Interviewer: The target is the Soul heme-binding protein from Flavobacteriales: MNSKTLFSTLLITSFMLSFSQSYESHKYETLFSDDNFEVRNYEPVLKAKTYSEKGSNDNFGKLFRYISGYNEKNQKISMTTPVYMKEENEKLMMEFVLPSKFSLENVSQPLSGQVEIYEDRGGLYASVRYSGYSNSSKRNKHRKLLIEKLKELDINPLGDFLYLSYDSPYKFYNRRNEVVVAIKDFEKDN

The starting minibinder is: MKKFKIIEVTIEVNGEEYEFYFIKEGNKIVAVISGDGPPFEPKSYDTLEEAIEEVKELIKKSLEEE

Folding the sequences together gives this model.
Amino acid sequence: MNSKTLFSTLLITSFMLSFSQSYESHKYETLFSDDNFEVRNYEPVLKAKTYSEKGSNDNFGKLFRYISGYNEKNQKISMTTPVYMKEENEKLMMEFVLPSKFSLENVSQPLSGQVEIYEDRGGLYASVRYSGYSNSSKRNKHRKLLIEKLKELDINPLGDFLYLSYDSPYKFYNRRNEVVVAIKDFEKDN
Amino acid sequence: MKKFKIIEVTIEVNGEEYEFYFIKEGNKIVAVISGDGPPFEPKSYDTLEEAIEEVKELIKKSLEEE
Repeated sequence: MNSKTLFSTLLITSFMLSFSQSYESHKYETLFSDDNFEVRNYEPVLKAKTYSEKGSNDNFGKLFRYISGYNEKNQKISMTTPVYMKEENEKLMMEFVLPSKFSLENVSQPLSGQVEIYEDRGGLYASVRYSGYSNSSKRNKHRKLLIEKLKELDINPLGDFLYLSYDSPYKFYNRRNEVVVAIKDFEKDN
Repeated sequence: MKKFKIIEVTIEVNGEEYEFYFIKEGNKIVAVISGDGPPFEPKSYDTLEEAIEEVKELIKKSLEEE
């Protein structure tokens, strides 16, 4: 005699939503927005920066050790978003944004000579957002789109293109990646 | 501060290459970090192979969203 029991309703909190975390983020004001393109005015912020040679990339490890307590005060420093990256010649650069409660006067200094703390003055940037897990093909495509958009608007890029990442590896949906570049001037038309 | 080793792995899915970092402590993998993203809460794996297979599945799910 088979008895059927009530189905247990497994409350599936979306597995993806369970891995979503809210990090403090580098603050900015949006001055213009069109689809996946924005012009932003970033606030000043402290950053921890490091470089590696191609083929020996340990940038994340160096910055992660710094925020995990490898610093003079043995202080754990909260992770933030985004992580800033660029490739220049044979060097790879990475920066972590430090929480806004820190200043040059109170921040714990790195024990590694390879990690530098500095104040980024912020300012005007143009950005293009793209989704999914980033790779070389996507980075190249969206850098070109940013360049094309800036030409359409007659805006001159200043300096290097930076690649920004916001999401943990476990968030496979609604991922936010960006390519950004400093710009000289931006004025809204009436 | 705990001692750890970072292992960089290139993972290929559908002809595209993705770089990930795995944090090893002792004999276990204790975190996965995308090459482009901040750390997530640690998740323990007995082997690197298990960690790589989970990341491959995450990438495949992401591509299905596209």

All structures and binding effects here come from computation rather than measurement.

The first design makes Met1→Tyr, Tyr18→Glu and Tyr21→Gln in the binder. On the target, Met1 touches Tyr70, Tyr18 lies against Tyr133 and Asn135, and Tyr21 hydrogen-bonds to Asn57. What happens?

Designer: It ranks worse than the start. Tyr1 adds target Arg65, and Gln21 bonds to target Asn57's backbone. Glu18 bonds to target Asn135 but leaves Tyr133, so lost aromatic packing may contribute.

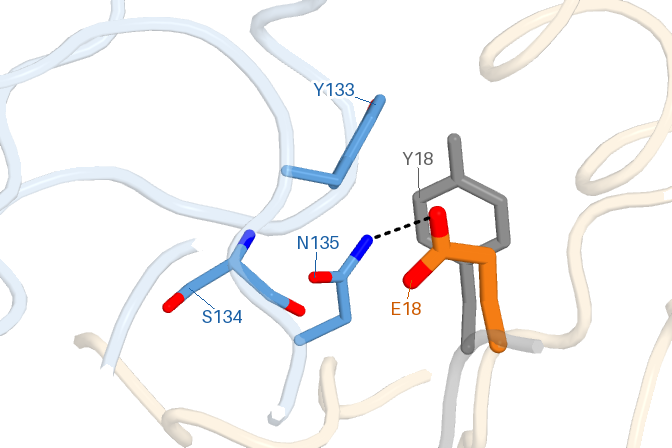
Tyr18→Glu, old side chain gray and new orange, with target Tyr133 and Asn135 in blue. Dashes in these pictures mark polar contacts in a single prediction; only those that persist from model to model count as bonds in the text.

Interviewer: What about Asp36→Ser, Pro38→Ala and Ser62→Glu? In a binder loop, Asp36 salt-bridges target Arg139, and Pro38 contacts target Met79, Val83, Tyr166 and Asp167. Helical Ser62 hydrogen-bonds to target Phe172's backbone.

Designer: That is predicted to be neutral, so the start remains the running best. The binder shifts and both loop positions lose most contact, while Glu62 adds target Gly132. The contacts don't explain this tolerance.

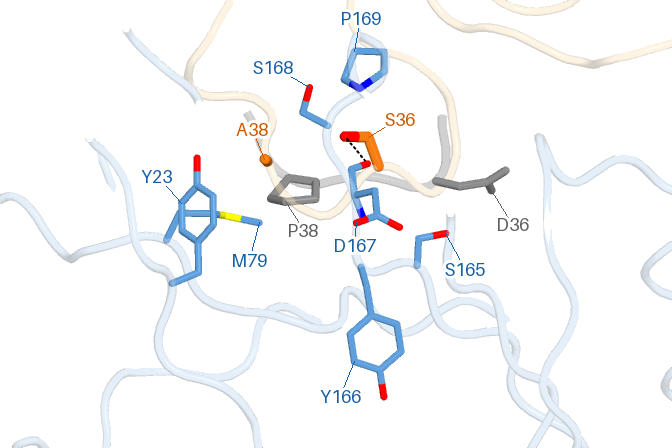
Asp36→Ser and Pro38→Ala with target Met79, Ser165 and Ser168.

Interviewer: And Phe40→Asp with Ser62→Asp? Loop residue Phe40 rests on target Ser168, and Ser62 on target Tyr133 and Phe172.

Designer: The pair comes out behind in the prediction. Asp40 keeps its contact, Asp62's hydrogen bond moves to target Tyr133's backbone, and binder Asp36 loses its salt bridge. A short carboxylate may sit poorly between those rings.

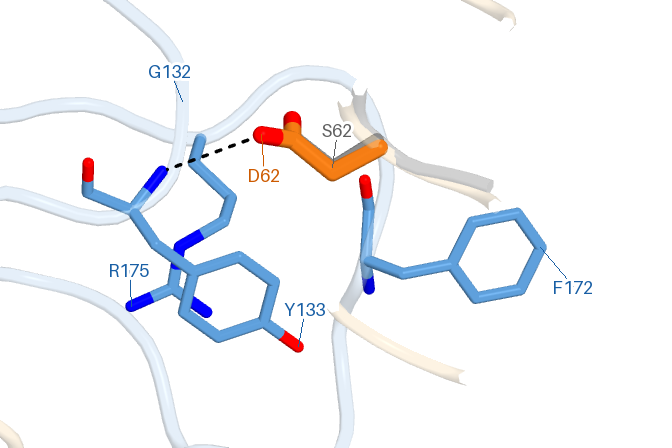
Ser62→Asp with target Tyr133 and Phe172.

Interviewer: Take Ile33→Trp, Pro38→Ala and Leu58→Ile. Strand residue Ile33 touches target Phe60, Pro38 sits by target Met79, and helical Leu58 meets target Tyr133, Tyr170 and Phe172.

Designer: This is computed to be unfavorable. Trp33 adds target Met94 and Ile58 keeps the same partners, but Ala38 retains only target Asp167. Reduced loop packing may go uncompensated here.

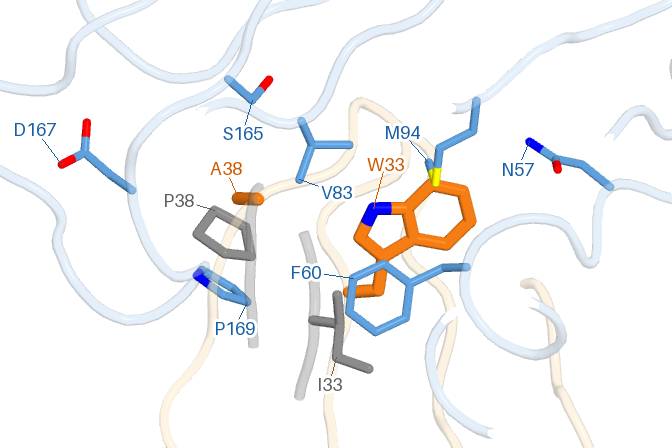
Pro38→Ala and Ile33→Trp with target Phe60, Met94 and Asp167.

Interviewer: How do Phe4→Tyr and Ile59→Tyr fare? Loop residue Phe4 leans on target Phe64 and Arg65, and helical Ile59 on target Tyr133.

Designer: They rank worse. Tyr4 trades its packing for a hydrogen bond to target Arg65. Tyr59 still touches target Tyr133, but binder Phe20 no longer does. The polar gains probably don't repay the lost packing.

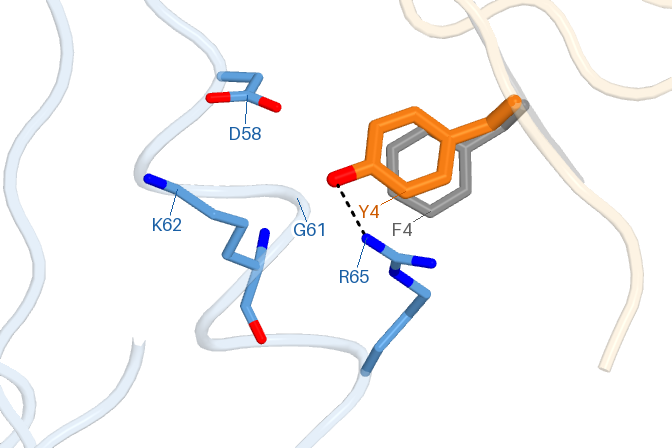
Phe4→Tyr near target Gly61 and Arg65, with the old binder overlaid on the new pose.

Interviewer: Consider Ile33→Gln, Pro39→Phe and Phe40→Asp. Ile33 touches target Phe60, loop residue Pro39 target Phe60 and Met79, and Phe40 target Ser168.

Designer: This comes out ahead in the prediction and becomes the running best. Gln33 keeps its contact, Phe39 additionally reaches target Phe64 and Ile67, and Asp40 hydrogen-bonds to target Ser168. The ring plausibly fills a hydrophobic patch that proline only partly covers, though no mutation is isolated.

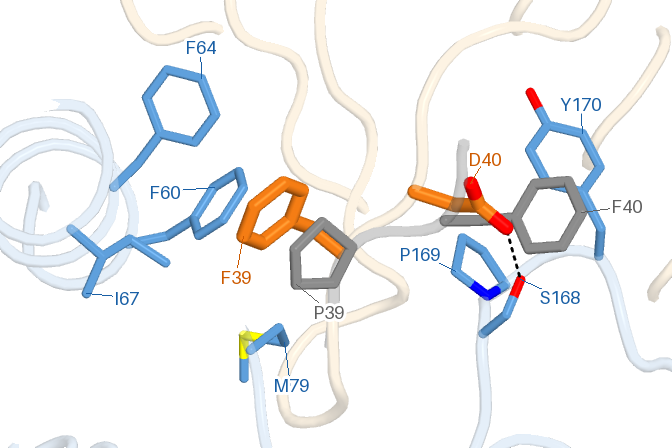
Pro39→Phe and Phe40→Asp with target Phe60, Phe64, Ile67 and Ser168.

Interviewer: From there, what about Phe20→Tyr, Lys61→Arg and Glu65→Ala? Strand residue Phe20 contacts target Tyr133, and both helix residues contact target Phe172.

Designer: They are predicted to be deleterious. Tyr20 and Arg61 keep those partners, while Ala65 loses its hold. Covering less of target Phe172 could be the cost, as could binder Lys2 approaching the similarly charged target Lys76.

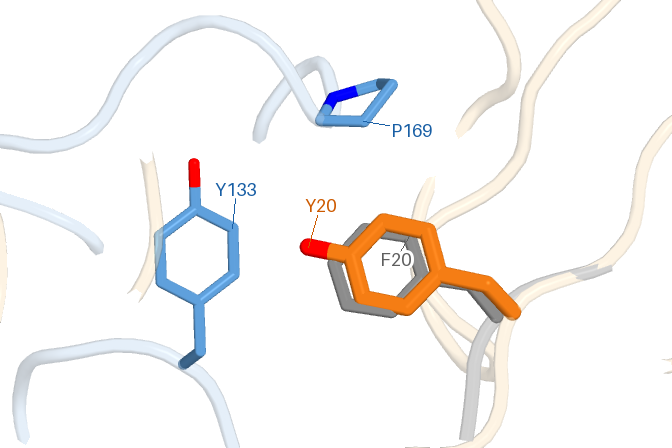
Phe20→Tyr with target Tyr133 and Pro169.

Interviewer: Suppose Phe20→Tyr accompanies Pro38→Asp. Phe20 meets target Tyr133, and Pro38 target Met79, Tyr166 and Asp167.

Designer: That design ranks far worse. Tyr20 keeps its partner, but Asp38 only grazes target Pro169. Charge probably suits this site poorly, especially near the acidic target Asp167.

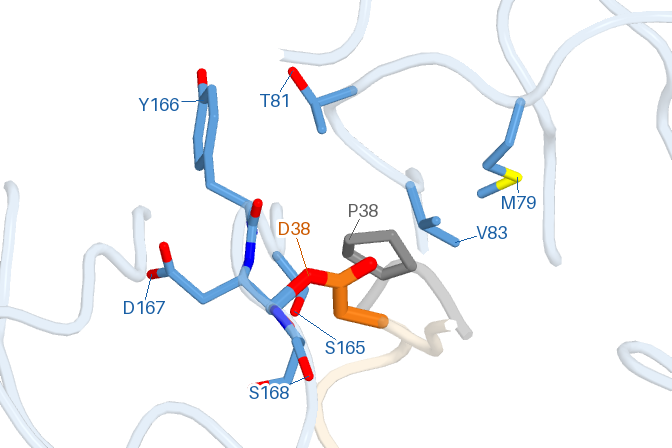
Pro38→Asp with target Met79, Tyr166 and Asp167.

Interviewer: And Ile23→Val with Asp36→Asn? Strand residue Ile23 touches target Phe60 and Phe64. Asp36 contacts target Met85, bonds to Ser165 and pairs with Arg139.

Designer: The combination is computed to be favorable and is carried forward. Val23 keeps both rings. Asn36 gives up the salt bridge but adds a hydrogen bond to target Tyr163's backbone. An amide can donate hydrogen bonds and is cheaper to bury than a carboxylate, which may help.

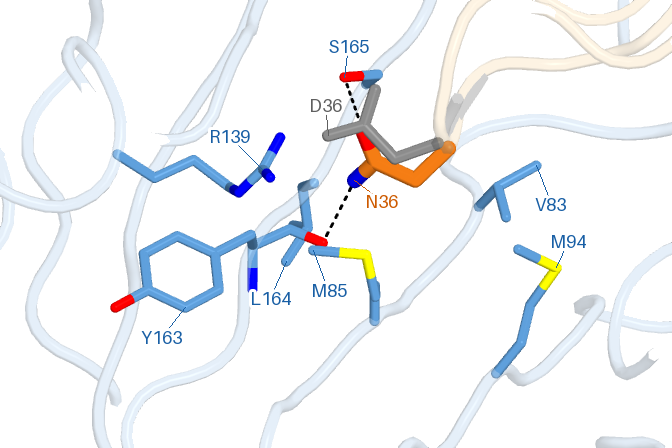
Asp36→Asn with target Met85, Arg139, Tyr163 and Ser165.

Interviewer: What of Ile29→Val, Pro42→Ser and Val55→Met? Strand residue Ile29 and helical Val55 lack consistent target contact, and loop residue Pro42 brushes target Tyr170.

Designer: Together they are predicted to be beneficial, giving a new running best. Val29 and Ser42 engage no more than before, while Met55 reaches target Tyr170. Its longer, flexible side chain is a plausible contributor.

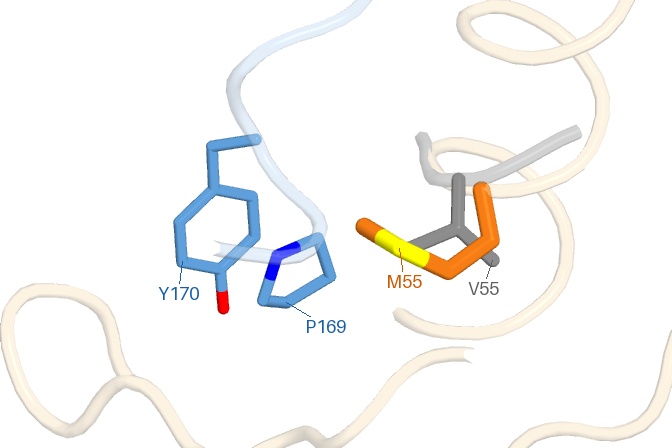
Val55→Met with target Pro169 and Tyr170.

Interviewer: Take Phe4→Tyr, Ile6→Arg and Ser34→Asp. Phe4 touches target Phe64. On the strands, Ile6 meets target Phe60 and Gly61, and Ser34 hydrogen-bonds to target Arg175.

Designer: The prediction puts this far behind. Asp34 gains a salt bridge to target Arg175, but Tyr4 disengages and Arg6 swaps its packing for a bond to target Asn57's backbone. Uncovering the target's phenylalanines likely outweighs those gains.

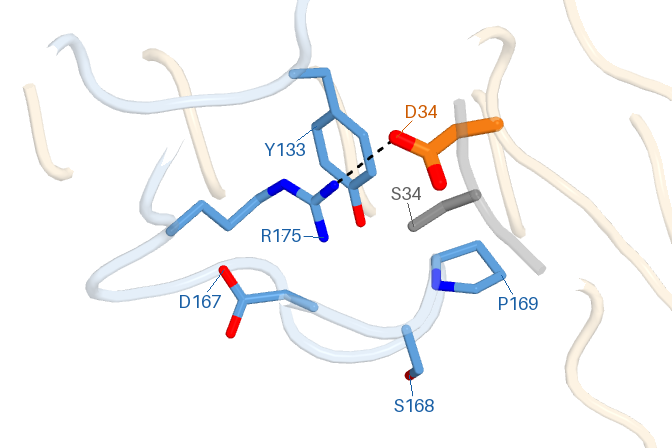
Ser34→Asp with target Tyr133, Pro169 and Arg175.

Interviewer: How about Glu17→Lys, Phe39→Val and Asp40→Phe? Strand residue Glu17 skims target Asn135, Phe39 covers the hydrophobic patch, and Asp40 bonds to target Ser168.

Designer: These rank worse. Lys17 stays peripheral, Val39 falls short of target Ile67, and Phe40 cannot make the hydrogen bond. Either loss could matter.

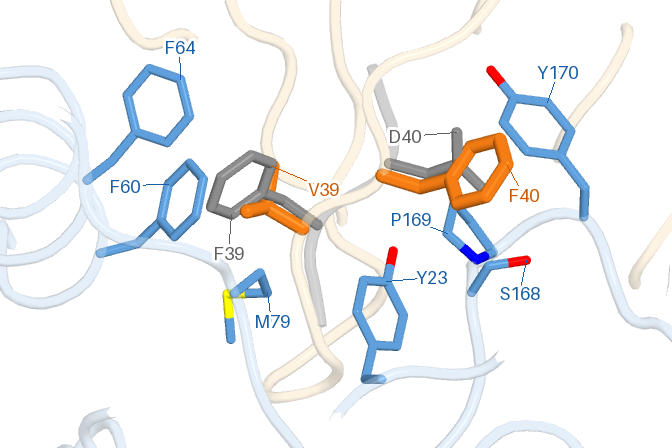
Phe39→Val and Asp40→Phe with target Phe60, Phe64 and Ser168.

Interviewer: And Lys43→Pro, Ile59→Ala and Glu66→Asp? Loop residue Lys43 lies on target Tyr170 and Ile59 on target Tyr133, while terminal Glu66 salt-bridges target Lys138.

Designer: This is computed to be strongly unfavorable. All those partners remain, so local contacts explain little. However, the binder shifts, and its Ile6 and Val23 leave target Phe60. Proline's constrained backbone or alanine's smaller size might alter the seating.

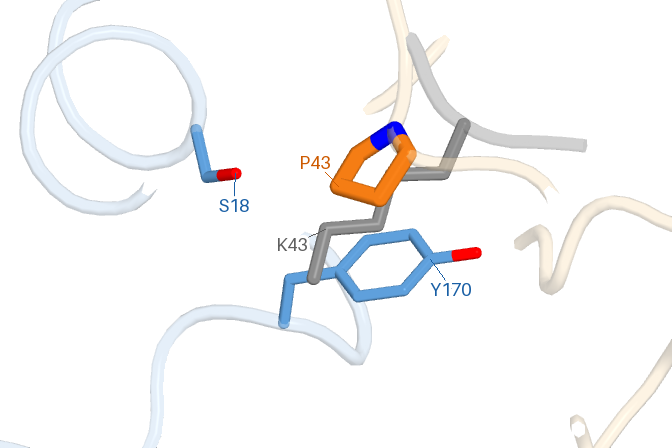
Lys43→Pro with target Ser18 and Tyr170.

Interviewer: Consider Ser34→Tyr, Pro38→Phe and Asp40→Ile. Ser34 bonds to target Arg175 and Asp40 to target Ser168. Pro38 nestles among target Tyr23, Met79, Thr81, Tyr166 and Asp167.

Designer: It ranks far worse. Tyr34 loses stable contact, Phe38 trades target Tyr23 and Tyr166 for Val83, and Ile40 lacks the hydrogen bond. Binder Asn36 and Phe39 also lose bonds, suggesting that the added bulk displaces the loop.

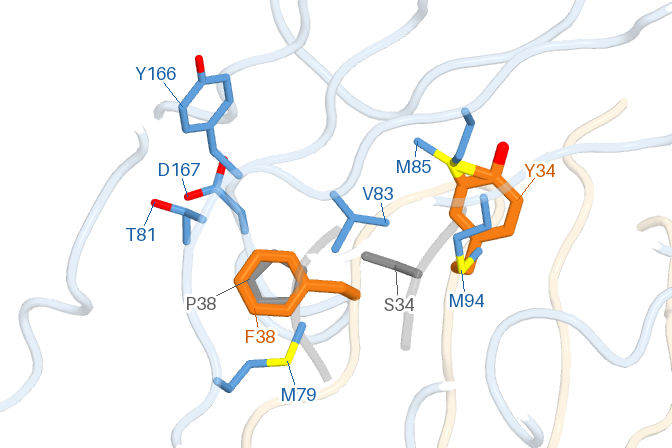
Pro38→Phe and Ser34→Tyr with target Met79, Thr81 and Val83.

Interviewer: What about Tyr21→Asp, Val32→Pro and Leu58→Tyr? Tyr21 meets target Asn57 and Phe60, Val32 target Pro169 and Tyr170, and Leu58 target Tyr133, Tyr170 and Phe172.

Designer: They are predicted to be severely deleterious. The binder cannot be placed reliably, so its new contacts are unknown. Proline removes a backbone hydrogen-bond donor and may disrupt its strand.

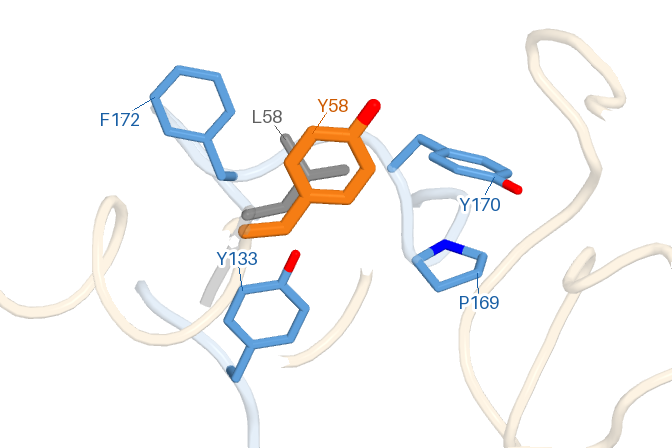
Leu58→Tyr with target Tyr133, Tyr170 and Phe172.

Interviewer: And Val23→Ile, Pro38→Ala and Lys43→Ile? Val23 touches target Phe60 and Phe64, Pro38 the cluster around target Met79, and Lys43 target Tyr170.

Designer: This comes out behind in the prediction. Both isoleucines keep those partners. Ala38 gains a backbone bond to target Asp167 but loses target Tyr23, Thr81 and Tyr166. That lost packing may matter, although alanine also appears in the neutral design.

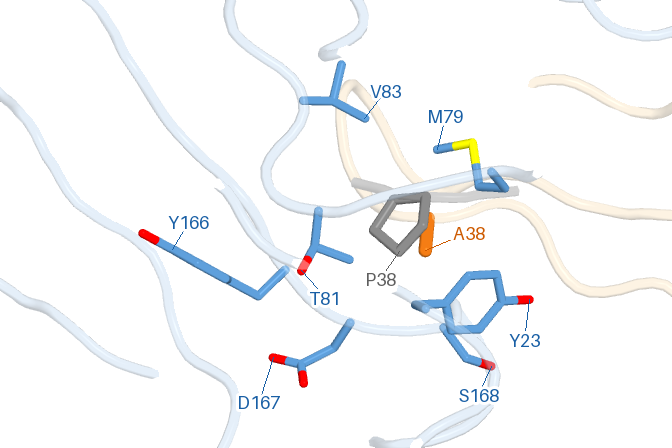
Pro38→Ala with target Tyr23, Met79 and Asp167.

Interviewer: Which design is best overall?

Designer: The one carrying Ile23→Val, Ile29→Val, Ile33→Gln, Asp36→Asn, Pro39→Phe, Phe40→Asp, Pro42→Ser and Val55→Met. It ranks far better than the start, with a confidently predicted interface. Its sequence is: MKKFKIIEVTIEVNGEEYEFYFVKEGNKVVAVQSGNGPFDESKSYDTLEEAIEEMKELIKKSLEEE

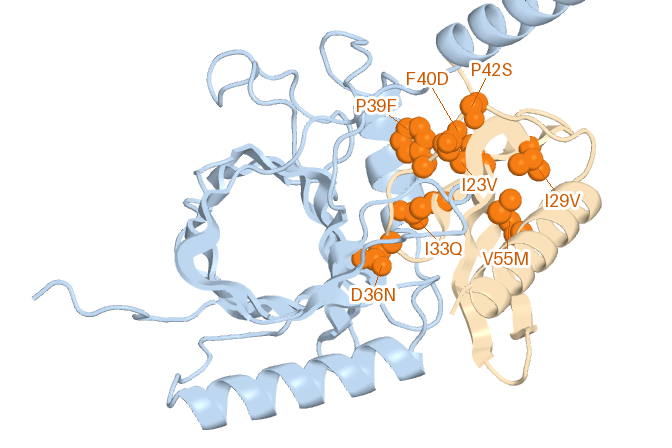
The final complex, target pale blue and binder pale orange, with mutated side chains as orange spheres.

Interviewer: What does this target want from a binder?

Designer: The predictions favor covering two aromatic surfaces. Binder Phe4, Ile6, Tyr21, Val23 and Phe39 cover the target helix bearing Phe60 and Phe64, with the large ring at 39 reaching target Ile67. Binder Tyr18, Phe20, Val32, Met55, Leu58 and Ile59 supply hydrophobic packing around target Tyr133, Tyr170 and Phe172.

They also favor a closely fitted loop, with compact proline at binder position 38 and hydrogen bonds from a small Ser34, a neutral Asn36 and Asp40. They disfavor designs that trade hydrophobic packing for polar contacts, put charge or bulk at 34 or 38, or introduce proline at 32 or 43. Because the mutations come in groups, each single-position preference remains an inference.